# Fitting a minibinder to Coxiella stringent starvation protein A

How does a small protein grip a surface that mixes oily side chains with charges of both signs? This largely helical site on the stringent starvation protein A homolog from Coxiella burnetii presents arginines, glutamates and hydrophobic residues, and covering any charge means compensating for the water it loses.

All structures and outcomes here are computed, so each verdict reflects a prediction rather than an experiment.

Target: MLKRSIMTLYSGPLDIYSHQVRIVLAEKGVTVDIHNVDANHPSEDLIELNPYATLPTLVDRDLVLFESRVIMEYLDERFPHPPLLPVYPVARSRCRLLMYRIERNFYHSMKIIEEGTPKQAETEREFLTKELIELDPVFGEKTYFMNDDFTLVDCVMAPLLWRLPHLGVHVPPRAAKSMYKYKKLIFERESFKASLSESESELREVDGI

Starting binder: GKYKSKEDMYDYMQALAAKQAKKFAKKADPSKTPLQISHDFTEKHLDGDGGDDPEIKELRKAAKEDPVAKLLIKGAALDGVIAALQ

This is the structural model for those sequences.
């Protein structure tokens, strides 16, 4: 096996953080060996490489990286075309802060919906629905989320939007026309389609596009 | 305007939101989760018209006028709540 010529990604088939990295790999056109791992039964190889046994974990020759945002920025620097962040430091830092805010709020909501009591989950679905409707003007200001070009911010936002039907979050299309245009644009990208695991594709029984 | 840029306003509003949400959380029902407390802060102070605190009024105005500001204020408020409860 020629480890120096092909990277390996330890990936959860339904893991939203693994999905972020799979989008970046597809955007960069990078060939990667994807090793699907059940987070509840991590493989021995993963445990030896990453003492936290977290997903995603990227192996690039002798380099082992974990934390999806660290991995995504590494890939953007290692494979600079197409660039997925702005060039100058202030703009880059604000994109990173926006990625952090999306994860802190929206991914946190997702966790409550998935792991909370039925009452907590339903309350949180209502809040998330309201927040997405309020963001609709932002989805419409630029071609991509707050940028004219596709960026790492979209790699964080898109996996959440893909999961909304699975979460029971049903944003009415008439209340969020720009978000639905954004969803269609992203979900139709060849890179996004290529990023989906079989399990993630199955989440689309009811396509909200 | 009052700020050199929209981005400077965003930085200021996030700091303000964390501060105010931390104060709010210290008075909150101890049985509530940090996310529930953050939602209560938003509902009372950003969506409602609660309180005459000038800093709360600044946050409410920014959140009403700028959806990006509202997103950032809500995120920073959750950070402030978490910090208060640790």
């Amino acid at each position: 096996m020629l480890k120096r010529s092909i990277m390996t990604l330890y990936s959860g088939p339904l893991d939203i953080y693994s999905h972020q990295v799979r989008i970046v790999l597809a955007e960069k056109g990078v060939t990667v060996d994807i090793h699907n791992v059940d987070a509840n039964h991590p493989s021995e190889d993963l445990i030896e490489l990453n003492p936290y046994a977290t997903l995603p974990t990227l192996v690039d020759r002798d380099l082992v990286l974990f934390e999806s945002r660290v991995i995504m920025e590494y890939l953007d620097e290692r494979f600079p075309h197409p660039p997925l962040l702005p060039v100058y430091p202030v703009a880059r830092s604000r994109c990173r802060l926006l990625m952090y805010r999306i994860e802190r709020n929206f991914y946190h909501s997702m966790k409550i919906i998935e792991e909370g009591t039925p009452k907590q989950a339903e309350t949180e679905r209502e809040f998330l629905t309201k927040e997405l409707i309020e963001l609709d003007p932002v989805f419409g200001e630029k071609t991509y989320f707050m940028n004219d070009d596709f960026t790492l911010v979209d790699c964080v936002m898109a996996p959440l939007l893909w999961r909304l039907p699975h979460l029971g979050v049903h944003v009415p299309p008439r209340a969020a026309k720009s978000m639905y245009k954004y969803k269609k644009l992203i979900f139709e990208r060849e890179s996004f389609k290529a990023s989906l695991s079989e399990s993630e594709s199955e989440l689309r029984e009811v396509d909200g596009i | 305007g009052k700020y050199k840029s929209k981005e400077d306003m965003y930085d200021y509003m996030q700091a303000l939101a964390a501060k105010q949400a931390k104060k709010f959380a210290k008075k909150a029902d101890p049985s509530k989760t940090p996310l529930q407390i953050s939602h209560d802060f938003t509902e009372k102070h950003l969506d409602g018209d609660g309180g005459d605190d000038p800093e709360i009024k600044e946050l409410r105005k920014a959140a009403k006028e700028d959806p990006v500001a509202k997103l950032l204020i809500k995120g920073a408020a959750l950070d402030g709540v978490i910090a208060a409860l640790q």

The binder has 86 residues, and every residue discussed with a higher number belongs to the target. Each variant is built from and compared with the reference, the best design so far.

## D8F and K70Y

Problem: What happens when D8F in helix 1 and K70Y in helix 4 exchange charges for aromatic rings?

Solution: The pair is predicted to be deleterious. In the starting design, Asp8 forms a salt bridge with target Arg94, and Lys70 with target Glu134. Neither ring can do that, but the variant cannot be placed reliably, so its contacts are unknown.

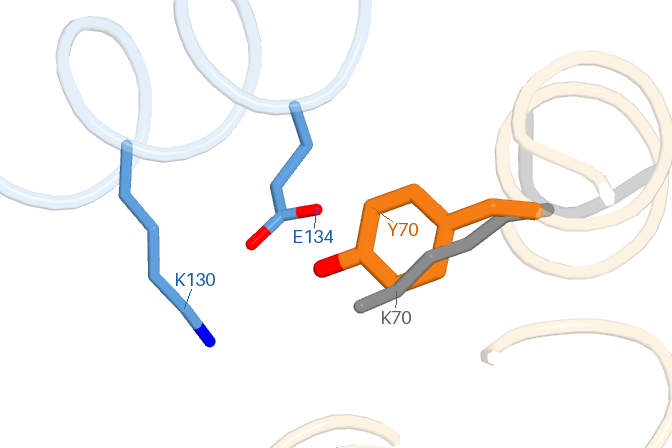
K70Y near target Lys130 and Glu134, with the old side chain gray, the new one orange and target residues blue. Each close-up shows one of several predicted models, with close polar atoms joined by dashes; some don't hold up in repeat predictions, and the text doesn't count them.

## Q36N and D79I

Problem: How does the binder respond to Q36N in helix 2 with D79I in helix 4?

Solution: This variant is also predicted to be deleterious. Gln36 only grazes target Gln120, whereas Asp79 hydrogen-bonds to Tyr100 and pairs with Arg101 and Arg104. Losing that carboxylate is the likelier cause, although the substitutions come together and the new binding geometry is uncertain.

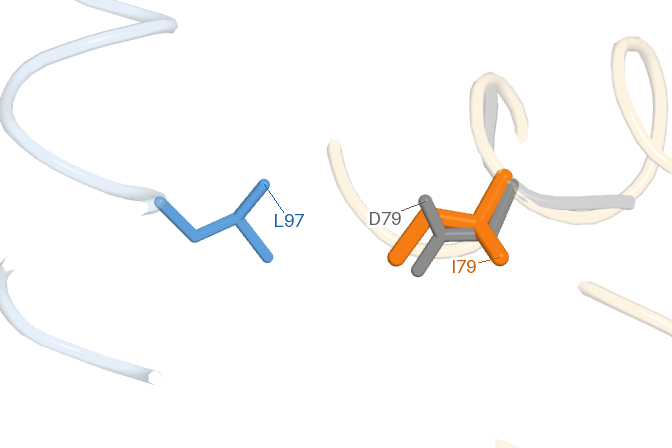
D79I near target Leu97, with the old binder superimposed on the new pose.

## H39R and L71F

Problem: What do H39R in helix 2 and L71F in helix 4 do together?

Solution: They are predicted to be strongly beneficial, and the variant becomes the reference. Arg39 turns histidine's hydrogen bond with target Glu124 into a salt bridge and still rests against Phe127. Phe71 keeps leucine's contacts with target Phe106 and Leu135 and also reaches Phe145. Charge pairing and fuller hydrophobic packing may both contribute.

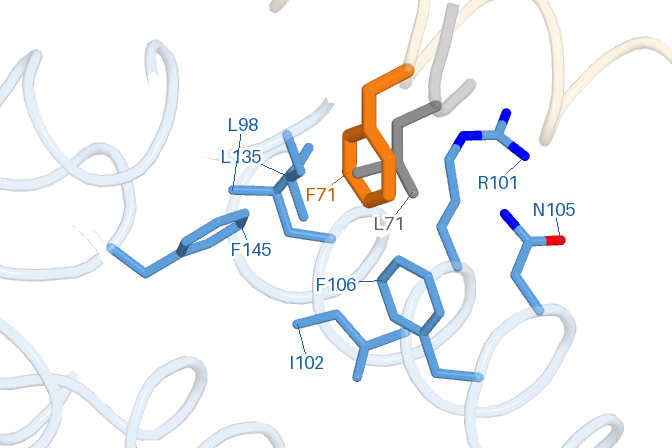
L71F among target Leu98, Arg101, Ile102, Asn105, Phe106, Leu135 and Phe145.

## R39T and V68S

Problem: What if R39T and V68S introduce two small hydroxyl side chains?

Solution: The combination is predicted to be neutral, so the reference stays. Thr39 loses the salt bridge to target Glu124. In helix 4, Ser68 exchanges valine's packing against Val138 and Met146 for a hydrogen bond to Glu141. Gains may offset losses, including new packing of binder Phe71 against Met146.

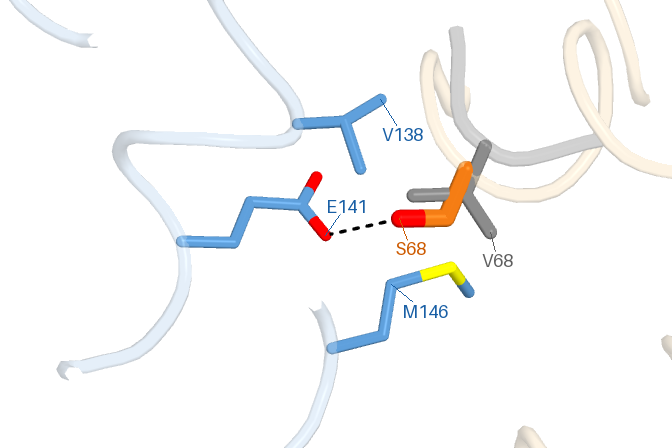
V68S beside target Val138, Glu141 and Met146.

## Q14D and K70H

Problem: How does a shift toward negative charge through Q14D and K70H fare?

Solution: It is predicted to be neutral and is not kept. In helix 1, Asp14 replaces glutamine's hydrogen bond to target Arg101 with a salt bridge, while His70 gives up lysine's bridge to Glu134. The effects may cancel, or both may be small.

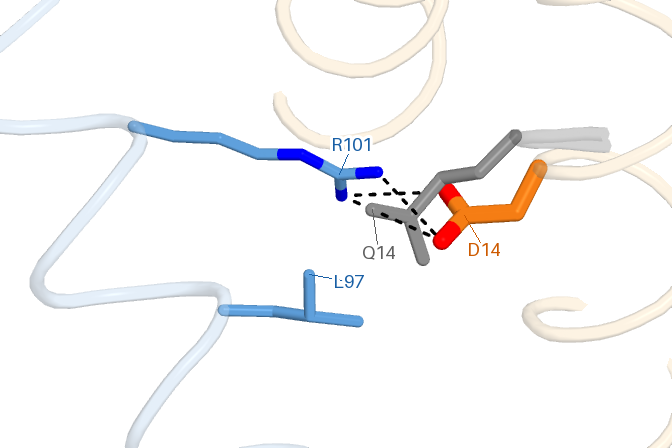
Q14D beside target Leu97 and Arg101.

## A76E

Problem: What does adding an acid to helix 4 through A76E do?

Solution: The substitution is predicted to be deleterious. Ala76 hardly meets target Arg101, and Glu76 forms a salt bridge with it, but the backbone hydrogen bond from binder Gly75 to that arginine disappears. Since Arg101 already pairs with binder Asp79, another acid may disturb more than it adds.

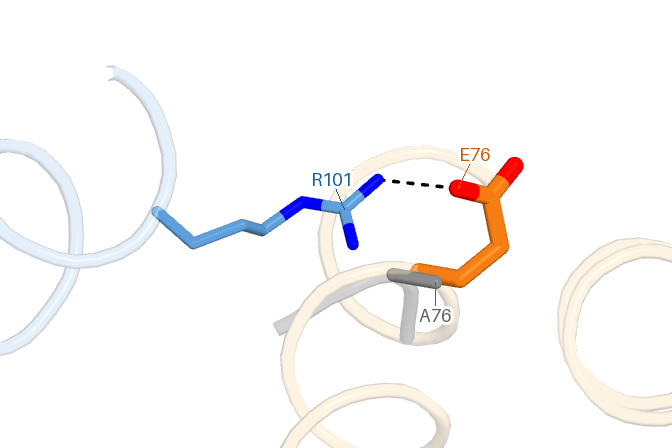
A76E beside target Arg101.

## R39F and L72Y

Problem: How do the aromatic substitutions R39F and L72Y fare?

Solution: Together they are predicted to be deleterious. Phe39 stays against target Phe127 but cannot pair with Glu124. In helix 4, Tyr72 packs against Leu98, Arg101 and Met146, where leucine makes only glancing contact. The lost charge may outweigh that packing, or tyrosine may itself fit poorly.

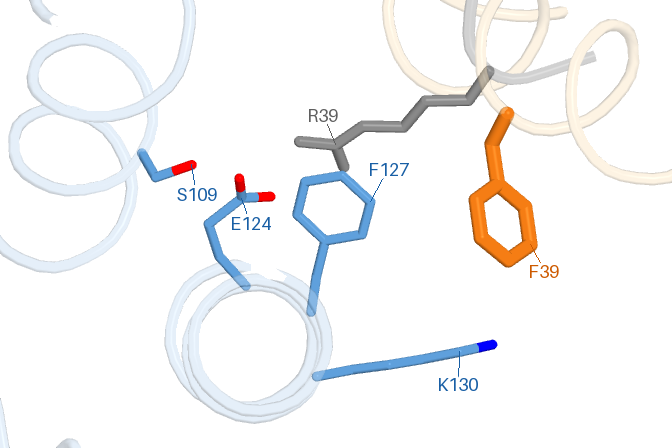
R39F among target Ser109, Glu124, Phe127 and Lys130.

## D11Q and Q14D

Problem: What if D11Q and Q14D move an acid along helix 1?

Solution: The move is predicted to be neutral, leaving the reference unchanged. Gln11 loses aspartate's salt bridge to target Arg94, while Asp14 bridges to both Arg94 and Arg101. This basic patch seems to accept an acid from either position.

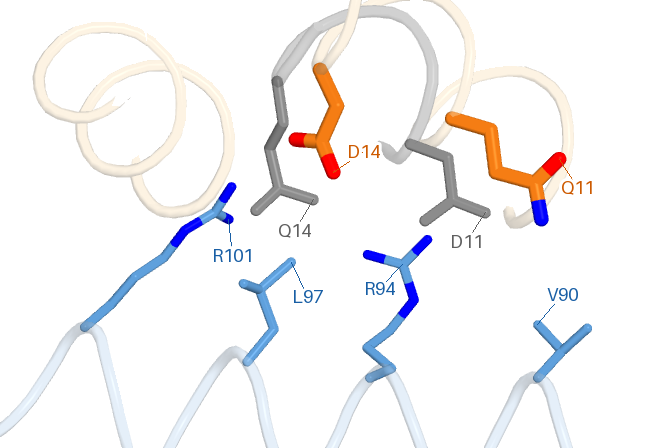
Q14D and D11Q near target Val90, Arg94, Leu97 and Arg101.

## G50S and G75L

Problem: What follows when G50S in a loop and G75L in helix 4 replace two glycines?

Solution: The variant is predicted to be beneficial, and both substitutions carry forward. Gly75 offers target Arg101 a backbone hydrogen bond, whereas Leu75 packs against Arg101 and Asn105. Binder Phe71 also gains Leu98, Val138 and Met146 as neighbors. Position 50 has no consistent target contact before or after, so leucine is the likelier contributor.

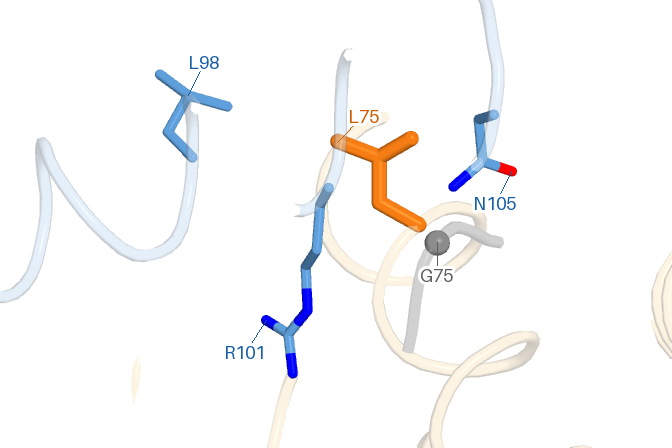
G75L beside target Leu98, Arg101 and Asn105.

## L75S

Problem: How does the smaller, polar side chain of L75S compare?

Solution: Serine is predicted to be deleterious. It hydrogen-bonds to target Arg101 and Asn105 but loses leucine's packing against Asn105, and binder Phe71 loses Leu98 and Val138. Nonpolar bulk appears to be worth more here than added hydrogen bonds, which must compete with water.

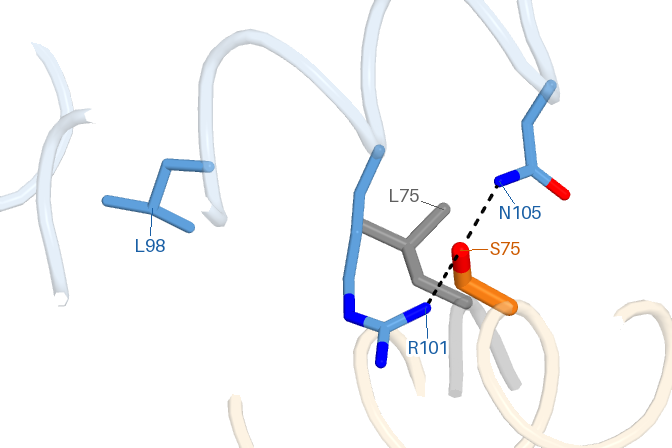
L75S beside target Leu98, Arg101 and Asn105.

## D8Q

Problem: What does D8Q, which removes a charge from helix 1, change?

Solution: Its effect is predicted to be neutral, and Asp8 stays. The salt bridge to target Arg94 vanishes with nothing stable in its place. Binder Asp11 also pairs with that arginine, which may make this bridge dispensable.

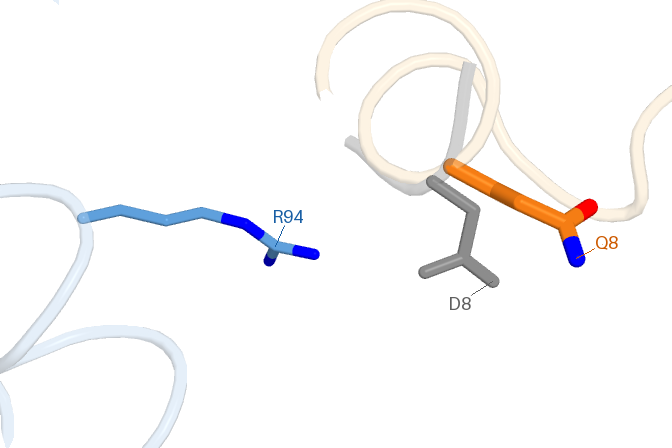
D8Q near target Arg94.

## L35Q and P67W

Problem: What comes of combining L35Q in helix 2 with P67W in helix 4?

Solution: The pair is predicted to be slightly beneficial and enters the reference. Gln35 lies against target His108, as leucine does. Trp67 keeps proline's contact with Pro137 and extends to Glu134. The broader ring could explain the small gain, though its effect is not isolated.

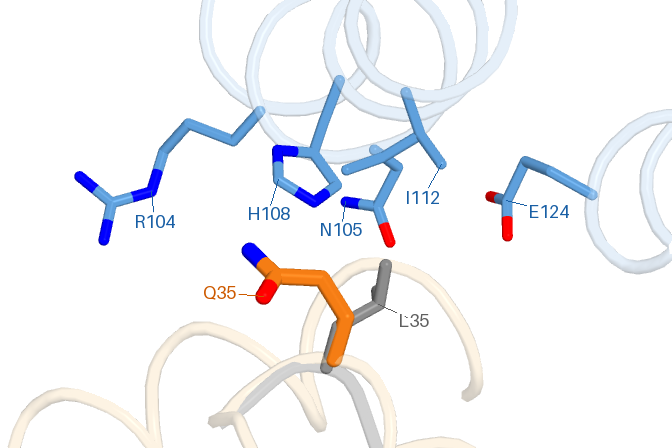
L35Q among target Arg104, Asn105, His108, Ile112 and Glu124.

## R39N

Problem: What does R39N do on its own?

Solution: It is predicted to be strongly deleterious. Asn39 still touches target Phe127 but loses the salt bridge to Glu124, suggesting that arginine's reach and charge matter. The neutral Thr39 variant also lacks that bridge, however, so its value may depend on the surrounding substitutions.

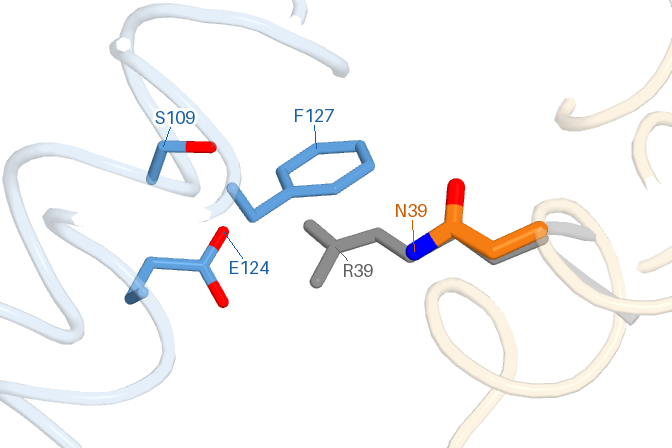
R39N near target Ser109, Glu124 and Phe127.

## Q14G and Q35S

Problem: What happens when Q14G and Q35S trim two glutamines?

Solution: The result is predicted to be strongly deleterious. Gly14 loses the hydrogen bond to target Arg101, and Ser35 scarcely reaches His108, where glutamine packs. Glycine may also destabilize helix 1. Either substitution could account for most of the loss.

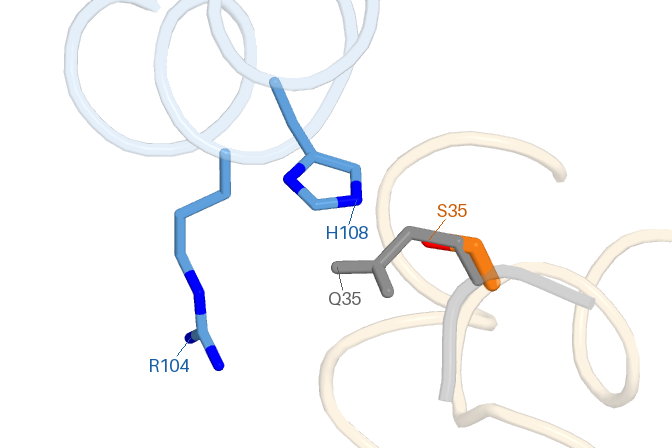
Q35S near target Arg104 and His108.

## Q35H

Problem: How does a ring fare in helix 2 with Q35H?

Solution: Histidine is predicted to be slightly beneficial and joins the reference. Both the old and new side chains lie against target His108. A flat ring may fit there a little better, but the contacts do not explain the difference.

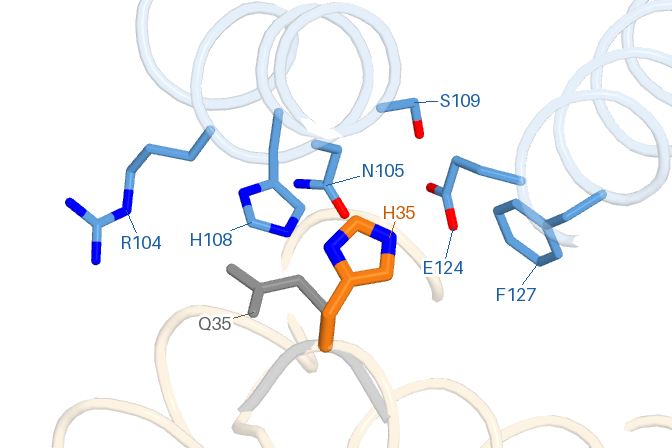
Q35H among target Arg104, Asn105, His108, Ser109, Glu124 and Phe127.

## R39E and L75E

Problem: What do two glutamates, R39E and L75E, do to the design?

Solution: They are predicted to be strongly deleterious. Glu39 pairs with target Lys130 instead of Glu124. Glu75 bridges to Arg104 and hydrogen-bonds to Asn105, but loses leucine's packing there. Binder His35 also leaves His108. The new salt bridges apparently fail to repay the lost contacts and the cost of dehydrating two acids.

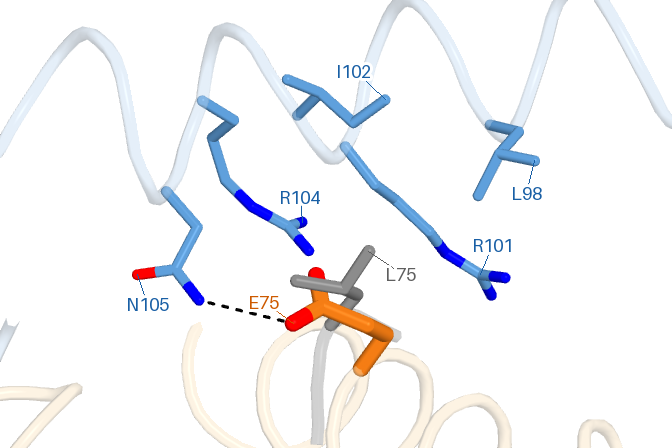
L75E among target Leu98, Arg101, Ile102, Arg104 and Asn105.

## E7D and K74S

Problem: What follows from E7D in helix 1 and K74S in helix 4?

Solution: This pairing is predicted to be deleterious. Asp7 keeps contact with target Arg94 and adds a salt bridge. Ser74 loses lysine's bridges to Glu131 and Glu134, and binder Lys70 also lets go of Glu134. Weaker pairing with this acidic patch is the probable cause.

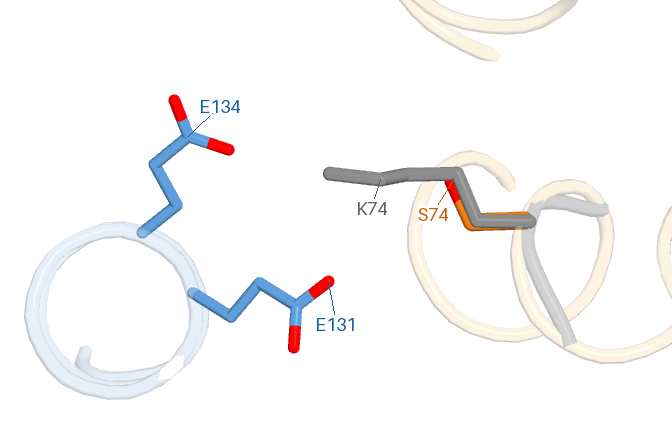
K74S near target Glu131 and Glu134.

## R39F and I82E

Problem: How does R39F behave alongside I82E in helix 4?

Solution: The variant is predicted to be deleterious. Phe39 again keeps target Phe127 and loses Glu124. Glu82 forms a salt bridge with Arg104, which isoleucine only brushes, but binder Asp79 loses its own bridge to that arginine. The new acid seems merely to replace an existing partner.

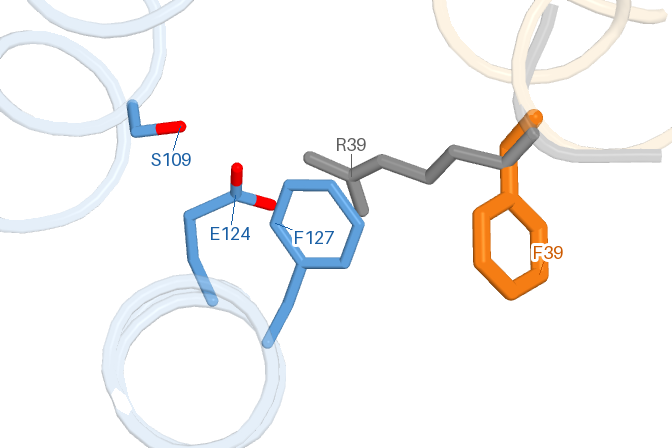
R39F near target Ser109, Glu124 and Phe127.

## F71A

Problem: What happens when F71A exchanges a ring for a methyl side chain?

Solution: Alanine is predicted to be strongly deleterious. Phe71 touches target Leu98, Phe106, Leu135, Val138, Phe145 and Met146, while Ala71 retains only Leu135. Contacts shift elsewhere too, including loss of the bridge from binder Arg39 to Glu124. The ring probably helps seat the whole binder.

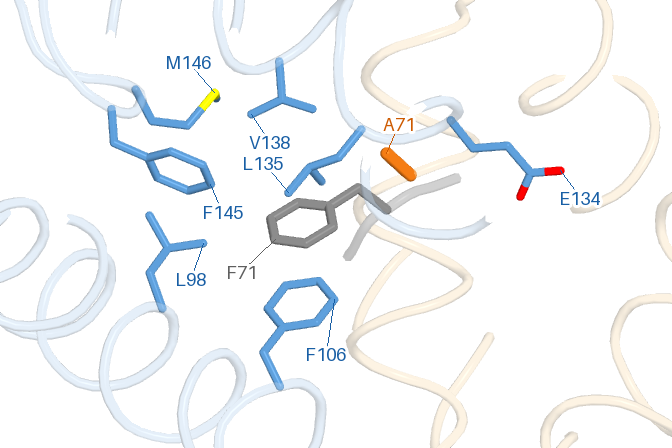
F71A among target Leu98, Phe106, Glu134, Leu135, Val138, Phe145 and Met146.

## The final design: L35H, H39R, G50S, P67W, L71F and G75L

The best design overall is the reference established by Q35H. Together, its substitutions are predicted to be strongly beneficial relative to the start.

Final binder: GKYKSKEDMYDYMQALAAKQAKKFAKKADPSKTPHQISRDFTEKHLDGDSGDDPEIKELRKAAKEDWVAKFLIKLAALDGVIAALQ

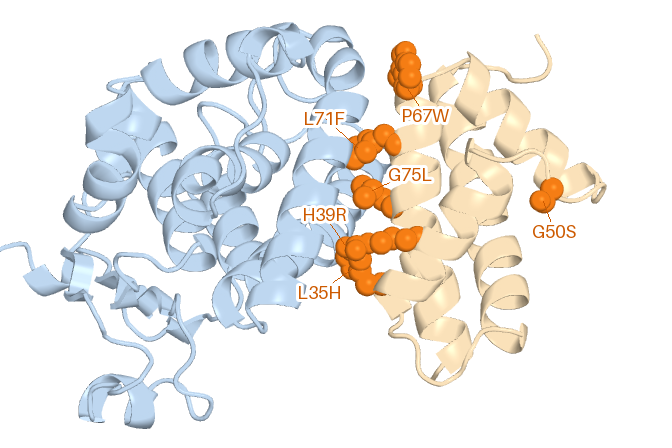
The final complex, with the target pale blue, the binder pale orange and side chains that differ from the start as orange spheres.

## What this target wants from a binder

The predictions favor a hydrophobic center on binder helix 4: an aromatic Phe71 in the pocket around target Phe106, Leu135 and Phe145, with nonpolar Leu75 against Arg101 and Asn105. Histidine at 35 beside target His108, and possibly tryptophan at 67, offer smaller gains.

Around that center, they favor complementary charges. Arg39 opposite target Glu124 has the clearest support, despite the neutral threonine variant. Lys74 facing Glu131 and Glu134, Asp79 facing Arg101 and Arg104, and glutamine or aspartate at 14 facing Arg101 also look useful, though that evidence comes from paired substitutions. The acids facing target Arg94 are more negotiable.

The predictions argue against shrinking Phe71, making position 75 polar, trimming positions 14 and 35 together, or crowding Arg101 with an acid at 76. On this surface, an extra salt bridge or hydrogen bond seldom appears to pay when it displaces good packing or an established partner.